# Nanobody edits against a Streptomyces polyketide cyclase

The target was a polyketide cyclase from Streptomyces.

Target sequence: MLGNHLAALNSGEADRIAADYAEDAIVVLPGKVVAGQEAIRDAFAENGAALPGARYATLSVTESSDLLLLEWQMDAHSVSVTDGIDTFLIYEGLIHRQTSRFTPVER

Starting nanobody binder, numbered sequentially along the chain: QVQLVESGGGLVQVGGSLRLSCVVSGSIFSEAIVGWYRQAPGKRREMVADIDDDGYANYAGSVKGRFTISRDNAKKTSYLQMNNVKPEDTGVYYCRLFFDFVYWGQGTQVTVSS

All structures and binding changes were computed predictions, and none was checked by measurement.

## 1. F98L

The predicted binding outlook for F98L was positive, and it became the working design. In the binder's CDR3 loop, F98 had lain against target R55, Y56, A57, Q73, M74 and D75. Leucine touched only R55, A57 and D75, suggesting that a compact hydrophobic side chain fitted better despite its smaller footprint.

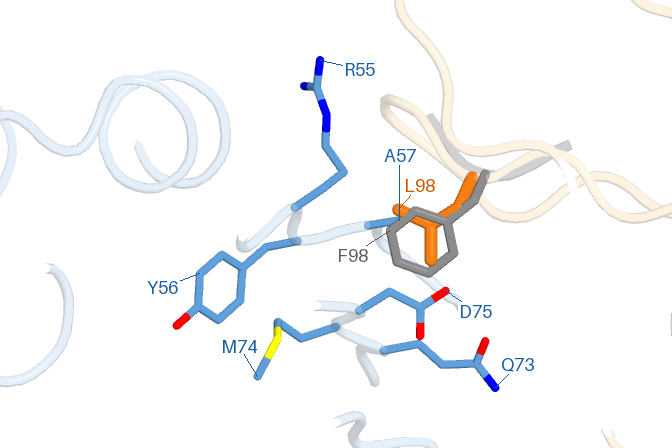
F98L beside target R55, A57 and D75, with the old side chain gray, the new one orange and target residues blue. Dashes in these pictures mark polar contacts in a single prediction; the text follows the consensus of the predictions, so the two can differ.

## 2. F99W

With F99W, the binder's modelled hold was essentially unchanged, and the edit was set aside. Either ring at this CDR3 position rested on target R55, while binder E31 lost its backbone hydrogen bond to that residue.

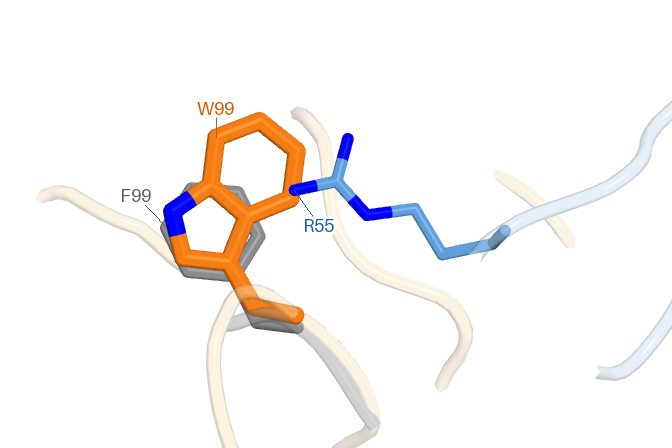
F99W beside target R55.

## 3. E31Y+I33A+L98W

In models of the complex, E31Y+I33A+L98W bound far less favorably than the working design and was dropped. No reliable pose emerged. In CDR1, E31 had made a backbone hydrogen bond to target R55, and I33 had touched R55 and D75. Alanine may have left a gap, or tryptophan crowded the L98 site.

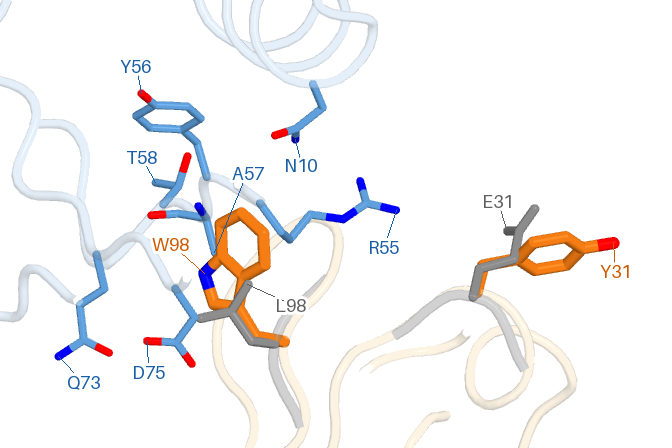
L98W and E31Y near target R55, A57 and D75, overlaid on the earlier pose.

## 4. D100H

Applied to this binder, D100H was predicted to be highly detrimental and was discarded. CDR3 residue D100 had shared a backbone-to-backbone hydrogen bond with target T58. Histidine can also make that bond, so this contact did not explain why the pose became uncertain. Aspartate may have helped shape the loop.

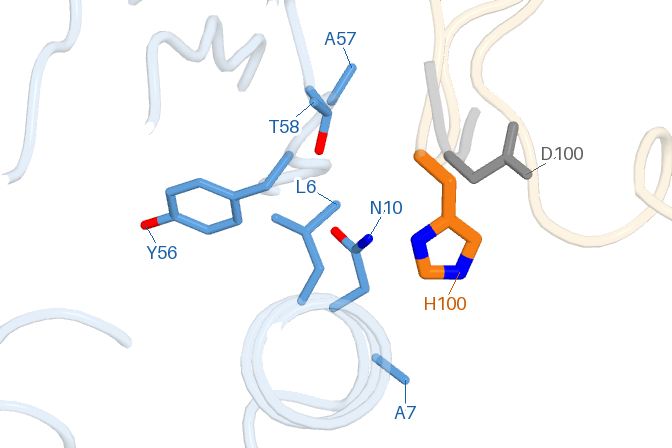
D100H near target N10, A57 and T58.

## 5. L98G+D100G

L98G+D100G had far lower predicted affinity than the working design and was rejected, with no dependable pose. Glycine removed the leucine's packing against target R55, A57 and D75, and the paired glycines may have loosened the backbone that met target T58.

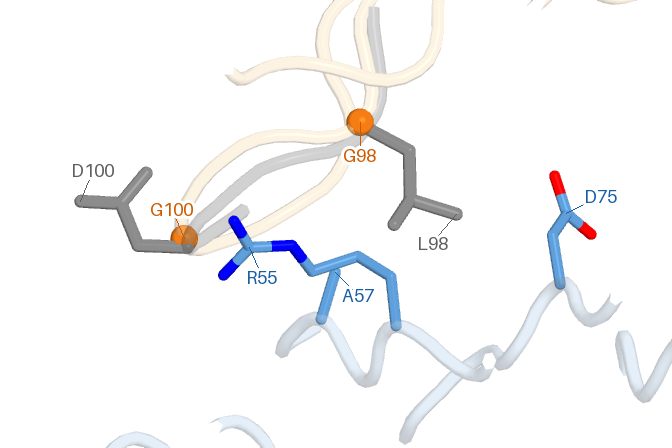
L98G and D100G near target R55, A57 and D75, overlaid on the earlier pose.

## 6. L98R+F99G

The computed outlook for L98R+F99G was strongly negative, so the working design stayed. Both original side chains had leaned on target R55, and the variant found no settled placement. Arginine may have been repelled by R55, while glycine left no ring to cover it.

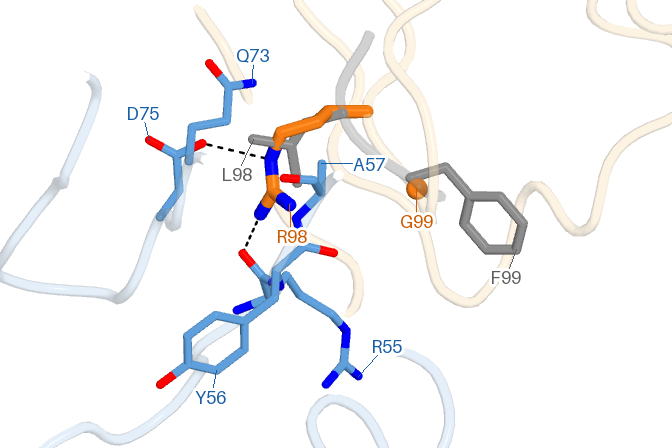
L98R and F99G near target R55, A57 and D75.

## 7. N58L+R96Q

With N58L+R96Q, the predicted hold was much weaker, the pose was unresolved, and the pair was dropped. Binder N58, in CDR2, had hydrogen-bonded to the backbone of target H77 and touched R107. Binder R96, in CDR3, had formed a hydrogen bond with target Q73 and a salt bridge with D75. Leucine lacks a polar side chain and glutamine lacks charge, so either could have mattered.

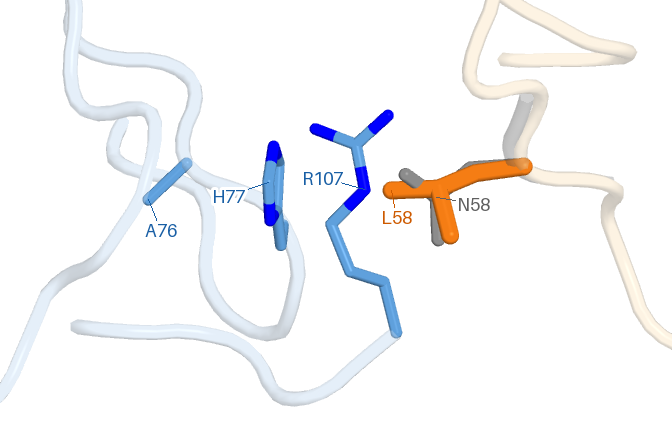
N58L near target A76, H77 and R107, overlaid on the earlier pose.

## 8. D52L

In the modelled complex, D52L bound about as favorably as the working design and was not adopted. This CDR2 position traded a hydrogen bond to target H77 for packing against G53, A76 and H77. Binder D54 gained a hydrogen bond to H77, while binder I33 lost contact with target R55. The gains and losses apparently balanced.

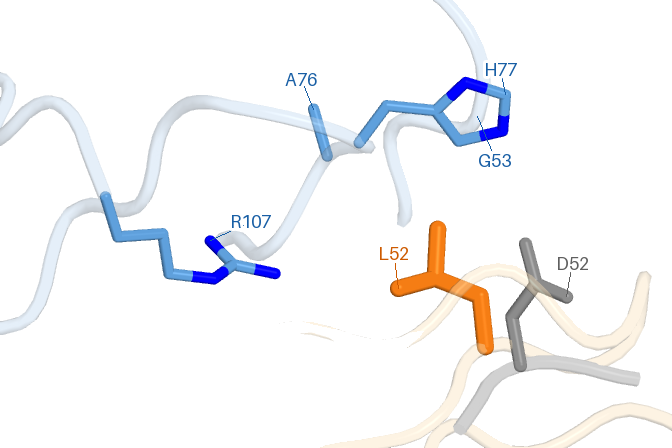
D52L beside target G53, A76 and H77.

## 9. N58Y

N58Y was predicted to be very harmful to binding and was rejected. No credible pose remained. The much larger tyrosine probably could not reproduce asparagine's short hydrogen bond to the backbone of target H77.

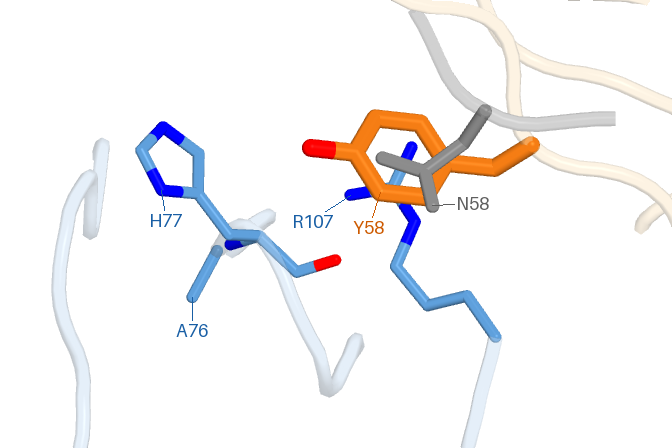
N58Y near target A76, H77 and R107.

## 10. D52L+Y56F+V102E

D52L+Y56F+V102E had higher predicted affinity and became the working design. Binder L52 again nestled against target G53, A76 and H77, with binder D54 hydrogen-bonding to H77. Binder F56, in CDR2, kept the tyrosine's packing on H77, so the hydroxyl appeared dispensable.

In CDR3, V102 had touched target L59 and Q73, whereas glutamate hydrogen-bonded to Q73. Binder L98 also reached Q73. D52L alone had been neutral, but no single edit could be credited with the gain.

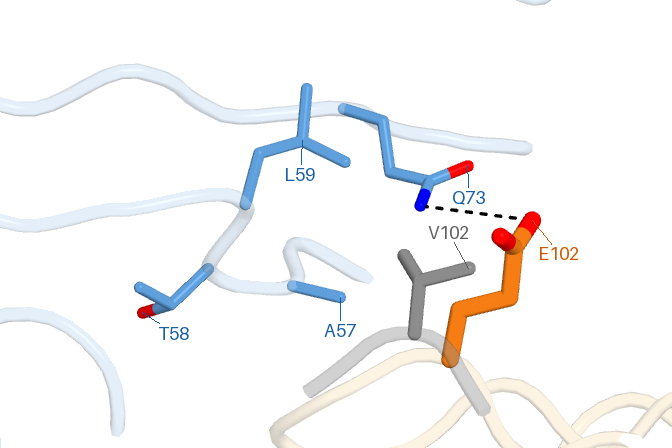
V102E near target L59 and Q73.

## 11. I33P+D100I

The predicted outlook for I33P+D100I was very poor, and it was discarded without a trustworthy pose. Proline may have distorted CDR1 where I33 met target R55 and D75, while branched isoleucine may have disturbed the backbone pairing with target T58.

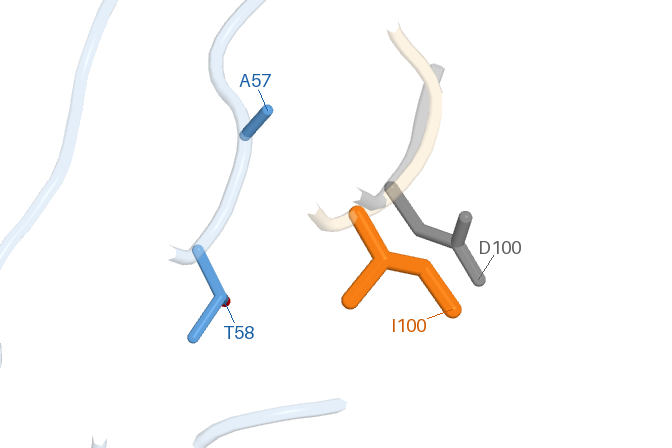
D100I near target A57 and T58, overlaid on the earlier pose.

## 12. L52V+N58H+F101S

With L52V+N58H+F101S, the computed hold was far weaker, the placement was uncertain, and the edits were dropped. Valine shortened the side chain covering target G53, A76 and H77, and histidine replaced the asparagine bonded to H77. Serine removed a CDR3 ring that had rested on target T58. Their effects could not be separated.

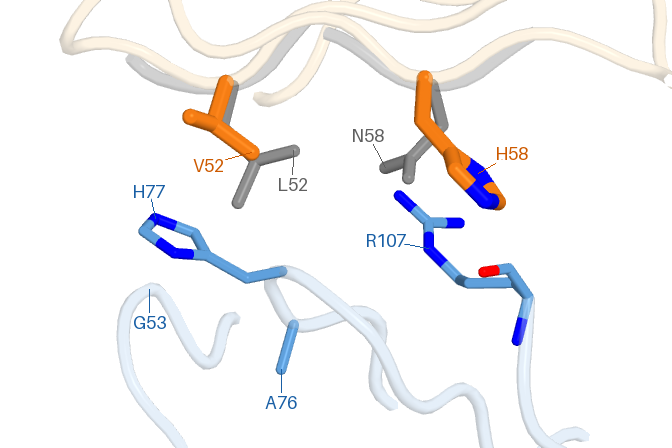
N58H and L52V near target G53, A76 and H77, overlaid on the earlier pose.

## 13. A57I+F99W

In models of the complex, A57I+F99W bound more favorably and became the working design. Binder position 57, in CDR2, made no lasting target contact before or after. Where F99 had packed against target R55, tryptophan only grazed N10, R55, Y56 and A57. Binder E102 lost its hydrogen bond to target Q73 but still touched it.

These contacts did not explain the gain. F99W alone had been neutral in an earlier design, so an indirect effect of isoleucine, or of the combination, was possible.

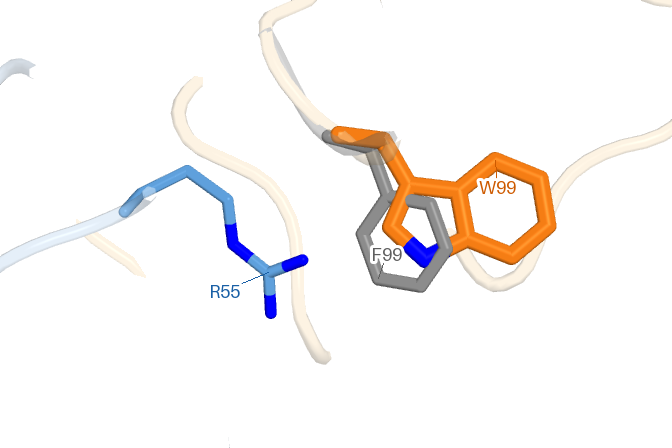
F99W beside target R55.

## 14. L52I+L98D+D100I

L52I+L98D+D100I was predicted to be severely detrimental and was rejected, with no clear pose. Aspartate put a negative charge where L98 had packed beside target D75, plausibly causing repulsion. The isoleucines also altered the residues facing target H77 and T58.

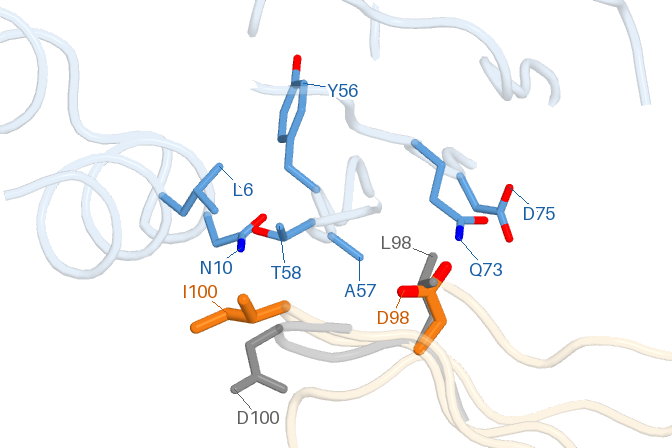
D100I and L98D near target T58, Q73 and D75, overlaid on the earlier pose.

## 15. E31I+I33M+E102V

E31I+I33M+E102V had much lower predicted affinity, lacked a convincing pose and was set aside. It changed the CDR1 contacts with target R55 and D75 and restored the original valine beside target Q73. Removing both glutamates may have weakened attraction to the basic residues nearby, though methionine's different shape could also have mattered.

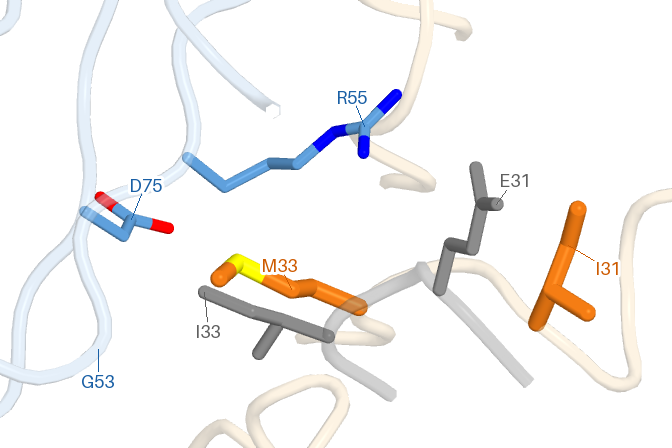
I33M and E31I near target G53, R55 and D75.

## 16. L98D+D100T+F101Y

The modelled outlook for L98D+D100T+F101Y was sharply negative, and the working design was retained. The pose was again undefined. Aspartate at binder position 98 may have been repelled by target D75, but both binder residues contacting target T58 had changed too.

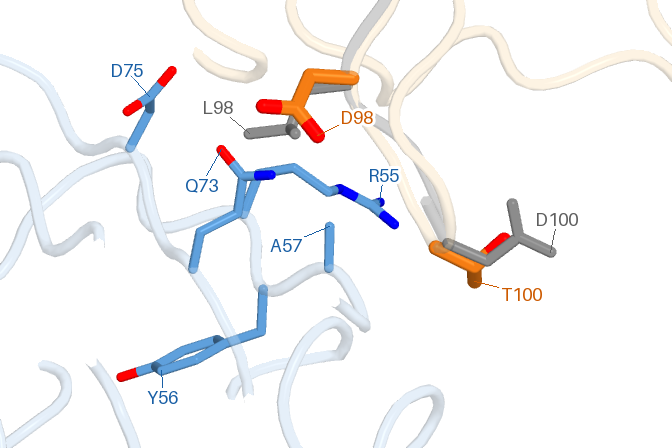
L98D and D100T near target R55, A57 and D75, overlaid on the earlier pose.

## 17. R96T

With R96T, the predicted hold was far weaker, and the edit was discarded. No well-defined pose was found. Short, neutral threonine could not form arginine's salt bridge with target D75 and probably could not reach Q73, suggesting that R96 anchored the complex.

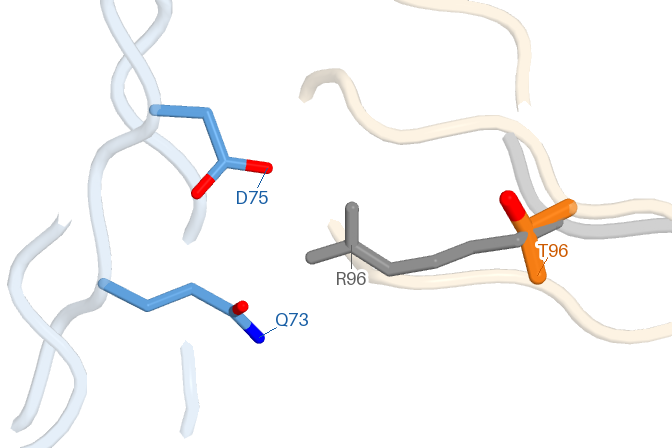
R96T near target Q73 and D75, overlaid on the earlier pose.

## Best design and what the target favored

The best design came from step 13 and carried D52L+Y56F+A57I+F98L+F99W+V102E. It was predicted to bind far better than the start, with a confidently modelled interface.

Final sequence: QVQLVESGGGLVQVGGSLRLSCVVSGSIFSEAIVGWYRQAPGKRREMVADILDDGFINYAGSVKGRFTISRDNAKKTSYLQMNNVKPEDTGVYYCRLLWDFEYWGQGTQVTVSS

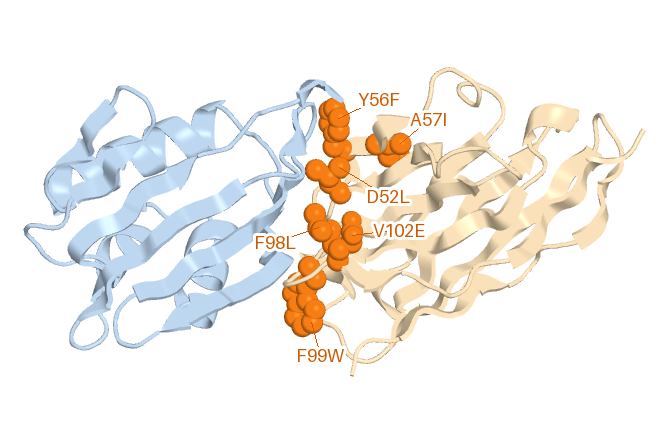
The final complex, with the target pale blue, the binder pale orange and side chains that differ from the start as orange spheres.

The predictions favored a compact hydrophobic residue at binder position 98, with leucine lying across target R55, A57, Q73 and D75. They also favored keeping binder R96 for target Q73 and D75, N58 for the H77 backbone, and D100 at the backbone pairing with T58. A single edit at each of these last three positions was enough to lose the pose.

Around target H77, the favored arrangement combined hydrophobic packing from binder L52 and F56 with a hydrogen bond from D54. Binder D50 formed a salt bridge with target R107, despite lying near the like-charged D75. Binder E31 and I33 met target R55, F101 rested on T58, and E102 touched Q73, although none of these was tested alone.

The predictions argued against shortening and neutralizing R96, placing a bulky ring at binder position 58, or replacing D100. Glycine, tryptophan and charged residues at position 98 also looked unfavorable, though they were only tried alongside other edits.